The starting design was an antibody Fv modelled against putative Fe(2+) transport protein A from Helicobacter.

Target sequence: MTLNEAIKDKVYEIVEIANCDEALKKRFLSFGIHEGVQCILLHYSMKKATLSVKINRIQVALRSHEAQYLVIKESV

Starting design: VH: QVQLVQSGAEVKKPGASVKVSCKASGYTFTNYIIHWVRQAPGQGLEWMGRIIPLDGDTKYAPRLQDRVTMTRDTSTSTVYMELSSLRSEDTAVYYCARGGLGAMEYWGQGTTVTVSS VL: DVVMTQSPLSLPVTLGQPASISCKSSQSLDLSDDGSDLNWFQQRPGQSPRRLIYWASRRASGVPDRFSGSGSGTDFTLKISRVEAEDVGVYYCMQDSEDPYTFGQGTRLEIK

Here is the predicted structure of the unmutated complex.
Amino acid sequence: MTLNEAIKDKVYEIVEIANCDEALKKRFLSFGIHEGVQCILLHYSMKKATLSVKINRIQVALRSHEAQYLVIKESV
Amino acid sequence: QVQLVQSGAEVKKPGASVKVSCKASGYTFTNYIIHWVRQAPGQGLEWMGRIIPLDGDTKYAPRLQDRVTMTRDTSTSTVYMELSSLRSEDTAVYYCARGGLGAMEYWGQGTTVTVSS
Amino acid sequence: DVVMTQSPLSLPVTLGQPASISCKSSQSLDLSDDGSDLNWFQQRPGQSPRRLIYWASRRASGVPDRFSGSGSGTDFTLKISRVEAEDVGVYYCMQDSEDPYTFGQGTRLEIK
Repeated sequence: MTLNEAIKDKVYEIVEIANCDEALKKRFLSFGIHEGVQCILLHYSMKKATLSVKINRIQVALRSHEAQYLVIKESV
Repeated sequence: QVQLVQSGAEVKKPGASVKVSCKASGYTFTNYIIHWVRQAPGQGLEWMGRIIPLDGDTKYAPRLQDRVTMTRDTSTSTVYMELSSLRSEDTAVYYCARGGLGAMEYWGQGTTVTVSS
Repeated sequence: DVVMTQSPLSLPVTLGQPASISCKSSQSLDLSDDGSDLNWFQQRPGQSPRRLIYWASRRASGVPDRFSGSGSGTDFTLKISRVEAEDVGVYYCMQDSEDPYTFGQGTRLEIK
């Protein structure tokens, strides 16, 4: 599943950054988004097509089309 | 089965503080956000804020931000809500609720806090 | 803050008859074409709230199918197709689109 499909308030783990260009992948890495990182969907706005996501101790805004490249699984 | 068990009823005087506990079981404590909601007698529900048990991060309702503190203890799977400088209008039942599919999927049994002179 | 307005505030219903509760928000709660950040809760006398509906129209696990939610944008409705004695209580809508989360005033459902 991708981050777009996450349930709010639930912890997930990023298992893959798939099918994105090098510029976007570099941007993800600059936020600390990589395989093995835990994340939480806090809010999303369809009007702005954005997700507010907690990554470690920071909160980032991702566009909906960016979040589709982040493959996630539920935390154990 | 998911369970949220809260501490018992409290009677307090104006100006005091109260600390309510909410012990979680039946799931991995650090995997879900916990919200706090209160209900004054005969009135509706008011969201107080939430805590992320994973790292202790909090967000509070602006009306209460100066007086509310939420904490957690991962070793006991317990969250706490402390409300200071109590007033008579803080008399309410206080609930913890776990996030999940949608919001507030599971609720604690509630803790009655009575503030009286 | 997003203001949530319920109507009616008091709803006496004959057992076995349908009931309908309106909830209006001060701004759109839409997530997508298929859903909204709108929840419905039931609170029976002396009990904790119980979630009935999430995303405007999805029934929570264990909720009878006589309960249904509908609506989008700013206008939402909870319907009970045939009211039973156990449905007595107060019903609240809630938005979780923006902080702070806010509830409607509640609708008290009573059997006539």

All structures and binding outcomes here were computed, and would need confirming by experiment. Numbering ran sequentially along each chain, with antibody residues marked heavy or light.

Heavy N31 and I33, in CDR-H1, formed backbone-to-backbone hydrogen bonds with target V11 and D9, respectively, and heavy H35 also hydrogen-bonded to that aspartate. In CDR-H2, heavy I52 and L54 covered target I40, V11 and Q38, while heavy D55 and D57 formed salt bridges with target K54. Heavy L101, in CDR-H3, rested on target I7. Light D37 and D96 paired with target K8, and light L31 and S32, in CDR-L1, lay against target Y44 and M46.

Step 1 changed D to T at heavy position 55 and S to L at light position 32. The model rated this less likely to bind. The aspartate had paired with target K54 and the serine had touched target M46, but the variant could not be placed reliably. Losing a charge beside the lysine may have hurt.

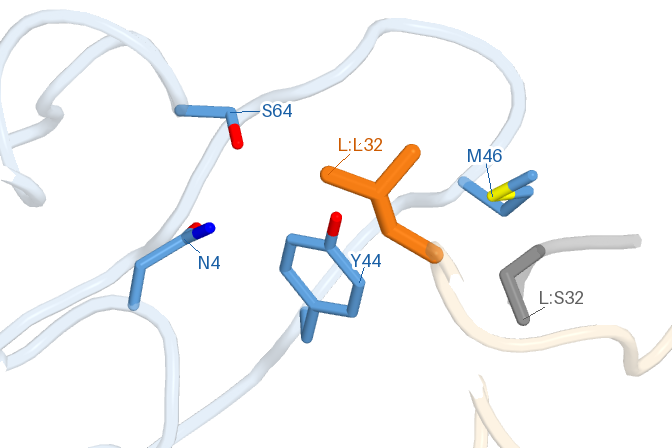
S to L at light position 32, with the old side chain gray, the new one orange, and target N4, Y44, M46 and S64 blue. These views use one predicted model apiece and draw its polar contacts as dashes; only those that persist from model to model count as bonds in the text.

Step 2 tried Y to H at heavy position 32 and D to N at heavy position 57, and predicted binding became less likely. Histidine offered a smaller ring to target K10, and asparagine could not preserve the salt bridge to target K54. Either could have mattered, though no dependable structure emerged to check.

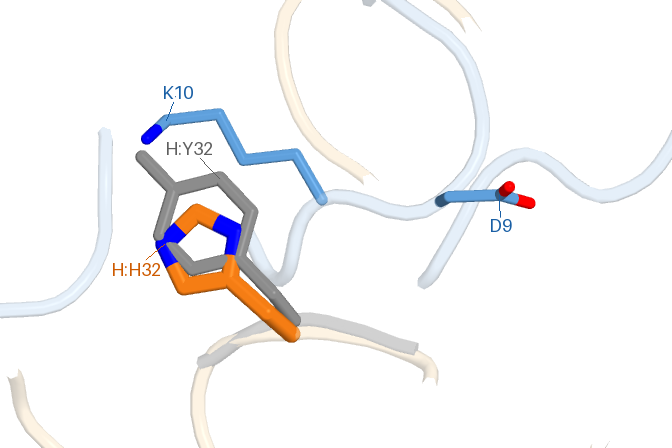
Y to H at heavy position 32, beside target D9 and K10.

Step 3 paired G to F at heavy position 100 with L to V at light position 31. By the model, the pair was less likely to bind. The glycine had grazed target I7, K8 and D9, where a ring might not fit, and valine shortened a side chain that had reached target Y44. The new arrangement was uncertain.

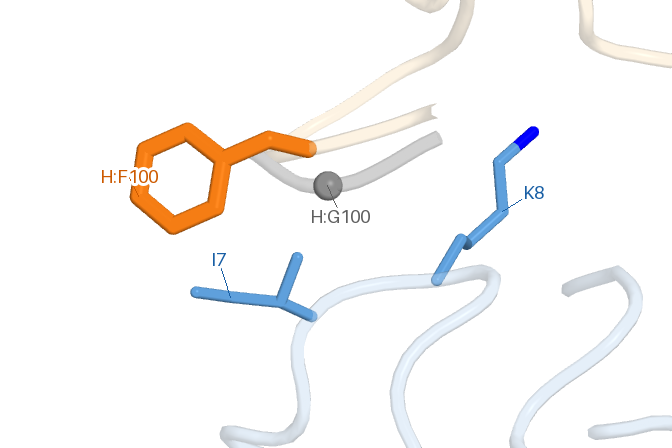
G to F at heavy position 100, overlaid on the earlier design's pose near target I7 and K8.

Step 4 changed L to G at light position 31 and S to D at light position 32, lowering the modelled likelihood of binding. Glycine removed the side chain resting on target Y44 and perhaps loosened the loop beside target M46. The new contacts were unresolved, and the starting design remained the incumbent.

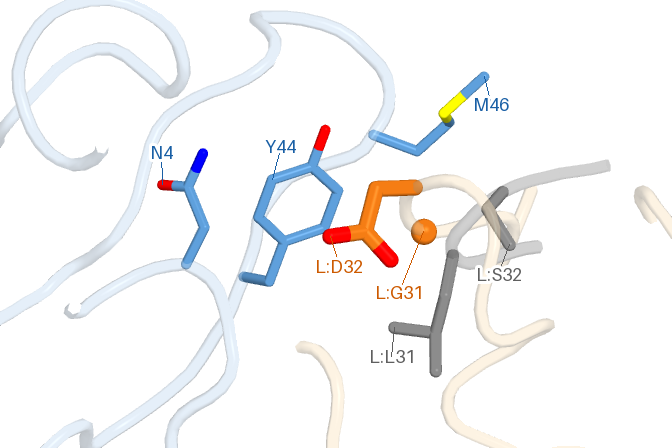
L to G at light position 31 and S to D at light position 32, with target N4, Y44 and M46.

Step 5 changed I to A at heavy position 33 and M to L at heavy position 104. The model rated this more likely to bind. Alanine kept both the backbone hydrogen bond and the packing with target D9, while heavy position 104 had no consistent target contact before or after. A smaller side chain may have eased the backbone pairing, or leucine may have helped within the antibody. Both changes were carried forward.

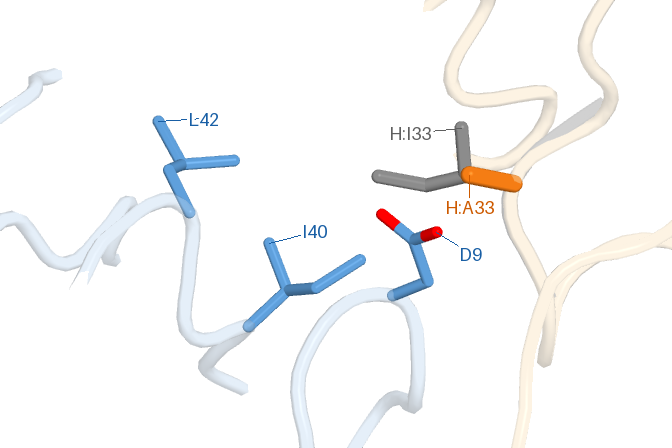
I to A at heavy position 33, near target D9, I40 and L42.

Step 6 gave the new incumbent R to F at heavy position 50 and D to Y at light position 30. Binding became far less likely in the model. The original residues had only brushed target L42 and M46, respectively, and the variant had no trustworthy placement. The contacts did not explain why trading these charges for rings cost so much.

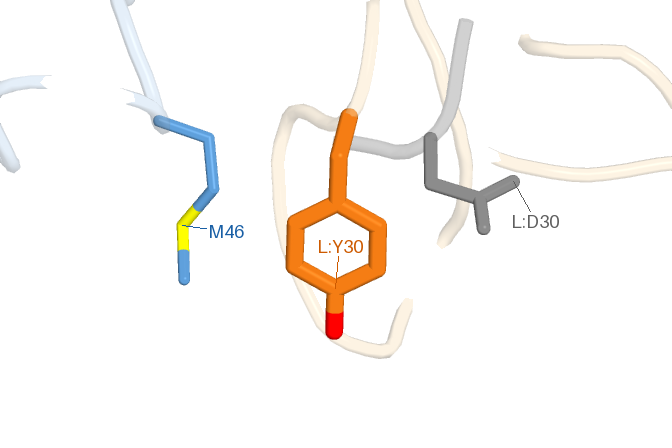
D to Y at light position 30, beside target M46.

Step 7 combined I to D at heavy position 52 with L to G at light position 31, for a design predicted much less likely to bind. In the incumbent, the isoleucine lay against target I40 and K54, and the leucine against target M46. No reliable pose followed, but putting a carboxylate against nonpolar surface and removing a hydrophobic side chain were both plausible penalties.

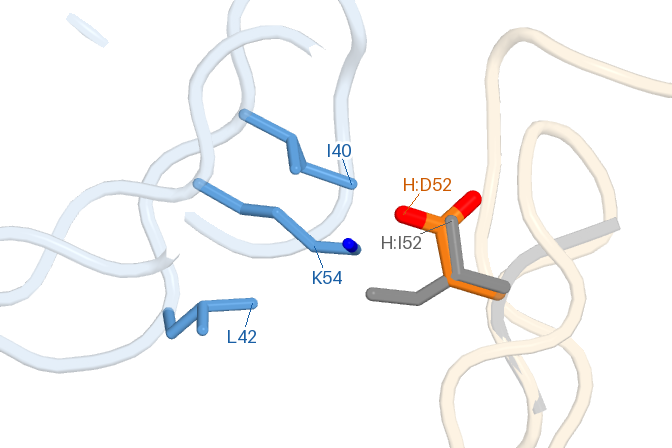
I to D at heavy position 52, overlaid on the earlier design's pose with target I40, L42 and K54.

Step 8 tried A to F at heavy position 33 and D to E at heavy position 55. The computed likelihood of binding fell sharply. Phenylalanine may have crowded the backbone pairing with target D9, while glutamate kept its charge but lengthened a side chain that had met target K54 and R57. The variant's placement was too uncertain to confirm either effect.

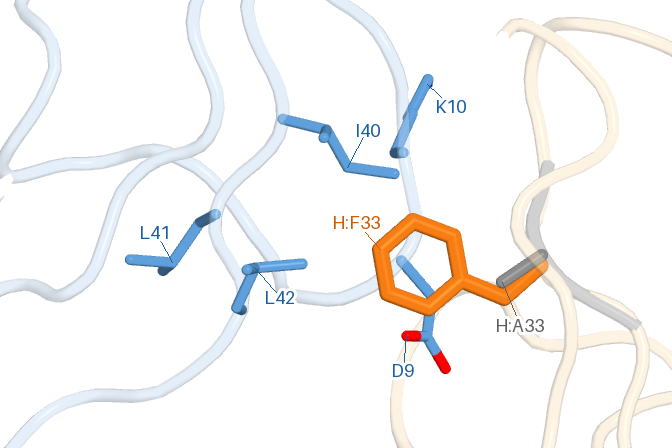
A to F at heavy position 33, overlaid on the earlier design's pose among target D9, K10, I40, L41 and L42.

Step 9 changed L to F at heavy position 54 and S to D at light position 32, leaving the design less likely to bind, by the model. The leucine had covered target V11, and phenylalanine reached target Q38 as well. The serine had skimmed target Y44 and M46, whereas aspartate lay against target K47 and K48 without a salt bridge. These added contacts did not explain the decline.

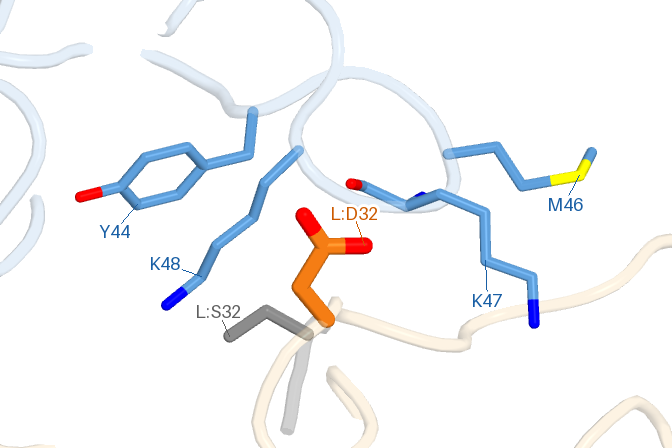
S to D at light position 32, with target Y44, M46, K47 and K48.

Step 10 paired I to L at heavy position 52 with D to Y at light position 96. The model judged binding far less likely. Light D96, in CDR-L3, had held target K8 through a salt bridge and a backbone hydrogen bond, so losing its charge was a plausible cause. Leucine's different branching could also have disturbed packing on target I40 and K54. The new geometry remained unclear.

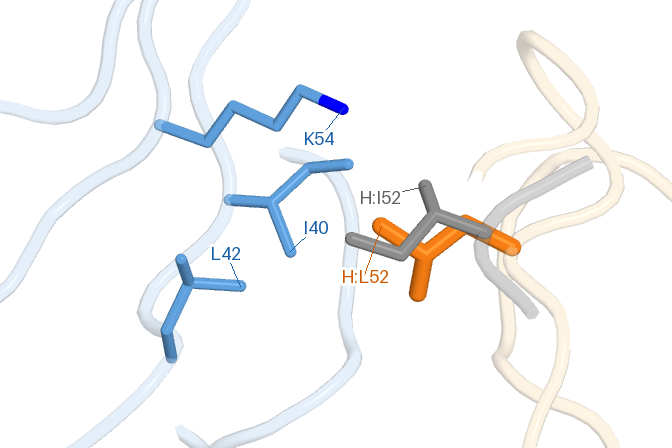
I to L at heavy position 52, near target I40, L42 and K54.

Step 11 changed L to E at heavy position 101 and S to L at light position 32, raising the predicted likelihood of binding. Glutamate kept the contact with target I7, presumably through its methylene groups, and its charge may have suited this lysine-rich face. Light L32 settled against target Y44, M46 and A49, where serine had made only glancing contact. The pair became part of the incumbent.

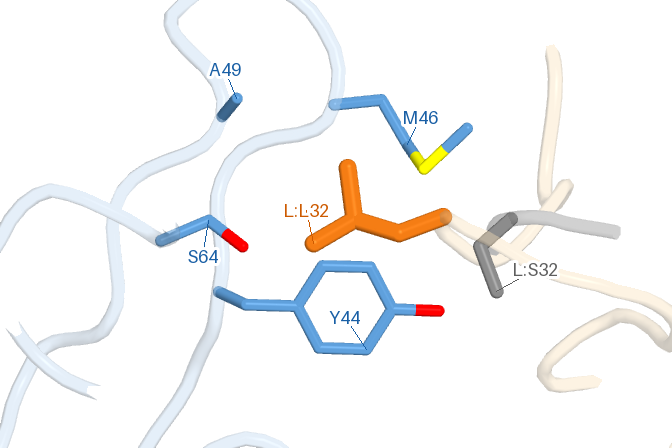
S to L at light position 32, with target Y44, M46, A49 and S64.

Step 12 changed D to E at light position 30 and L back to S at light position 32. The result was more likely to bind, by the model. Light E30 brushed target K47 as well as M46. Serine gave up the leucine's packing and only grazed target K47 and K48, but neighbouring light L31 gained contact with target K48, suggesting that the loop had shifted. This became the incumbent, showing that a design with heavy E101 could fare well without light L32.

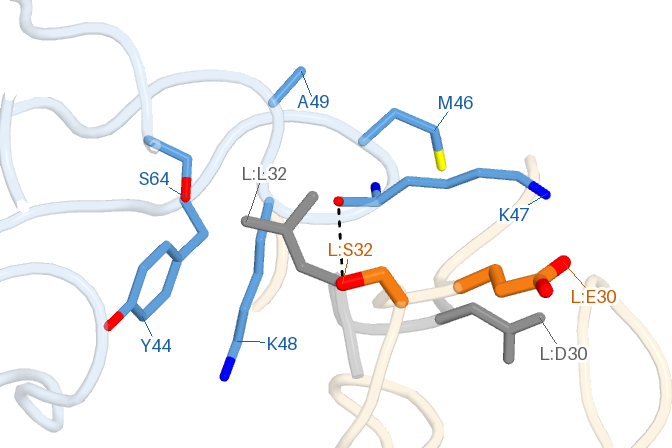
D to E at light position 30 and L to S at light position 32, near target Y44, M46, K47, K48 and A49.

Step 13 tried N to Q at heavy position 31 and G to Q at heavy position 100. Modelled binding became much less likely. The asparagine had hydrogen-bonded to the backbone at target V11 and S75, and the glycine had sat close to target I7, K8 and D9. Extra length at either site may have spoiled the fit, although no firm pose was available.

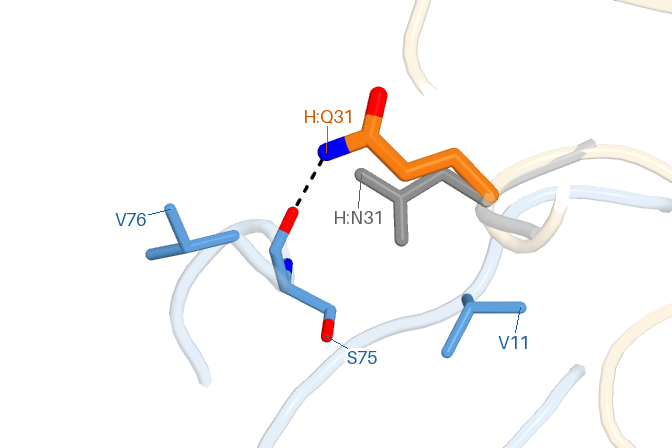
N to Q at heavy position 31, beside target V11, S75 and V76.

Step 14 combined G to R at heavy position 100 with S to D at light position 28, and the model found the variant far less likely to bind. Arginine only skimmed target I7 and K10, and light position 28 lost its faint contact with target M46. Elsewhere, heavy H35 lost its packing on target D9, as did light W55 on target I7. A bulky positive residue replacing glycine near target lysines may have pushed the surfaces apart.

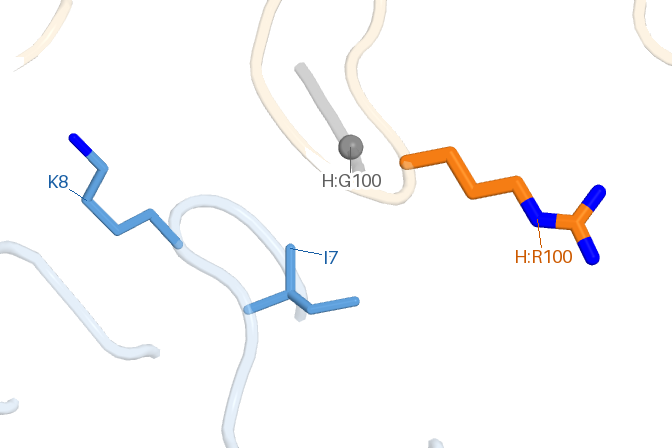
G to R at heavy position 100, near target I7 and K8.

Step 15 changed S to V at light position 32 and D to F at light position 37. The predicted likelihood of binding dropped steeply. Valine met target A49 instead of grazing K47 and K48, and phenylalanine lay on target Y44 and M46, whereas the aspartate had brushed target K8. Packing was lost between heavy H35 and target D9, and between light L31 and target K48, so the new hydrophobic contacts apparently came at the expense of the wider fit.

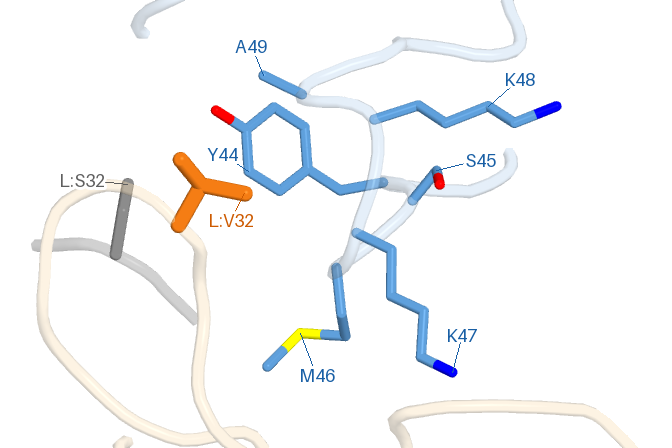
S to V at light position 32, alongside target Y44 through A49.

The incumbent from step 12 was the best design overall: VH: QVQLVQSGAEVKKPGASVKVSCKASGYTFTNYAIHWVRQAPGQGLEWMGRIIPLDGDTKYAPRLQDRVTMTRDTSTSTVYMELSSLRSEDTAVYYCARGGEGALEYWGQGTTVTVSS VL: DVVMTQSPLSLPVTLGQPASISCKSSQSLELSDDGSDLNWFQQRPGQSPRRLIYWASRRASGVPDRFSGSGSGTDFTLKISRVEAEDVGVYYCMQDSEDPYTFGQGTRLEIK

It carried I to A at heavy position 33, L to E at heavy position 101, M to L at heavy position 104 and D to E at light position 30. By the model it was far more likely to bind than the start, with moderate confidence in its interface.

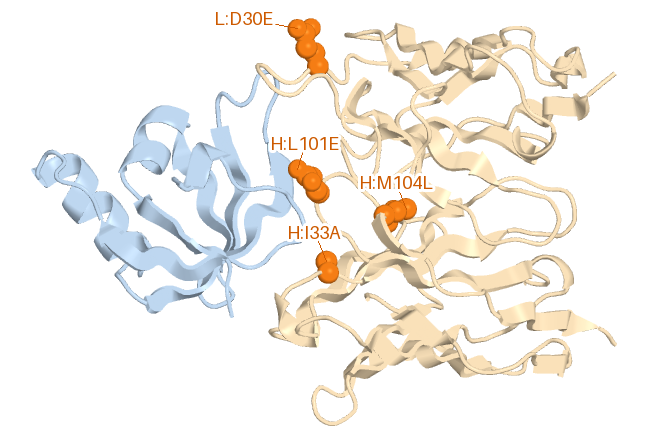
The whole final complex, with the target pale blue, the binder pale orange and side chains that differ from the start as orange spheres.

Because changes came in pairs, preferences at single positions remained inferences. The predictions favored a CDR-H1 backbone paired with target D9 and V11, supported by heavy N31, Y32 and H35 and a small residue at heavy position 33. They favored acids facing the target's lysines: heavy D55 and D57 at K54, light D96 at K8 and light D34 at K48. Aliphatic side chains suited heavy positions 52 and 54 and light position 31, over target I40, V11 and Y44, while heavy E101 and light W55 shared target I7. The predictions argued against replacing heavy G100 with something bulky, putting a ring at heavy position 33, removing the salt-bridging acids, trimming light L31 or placing aspartate at light position 32. Extra packing alone did not ensure that a design was predicted more likely to bind.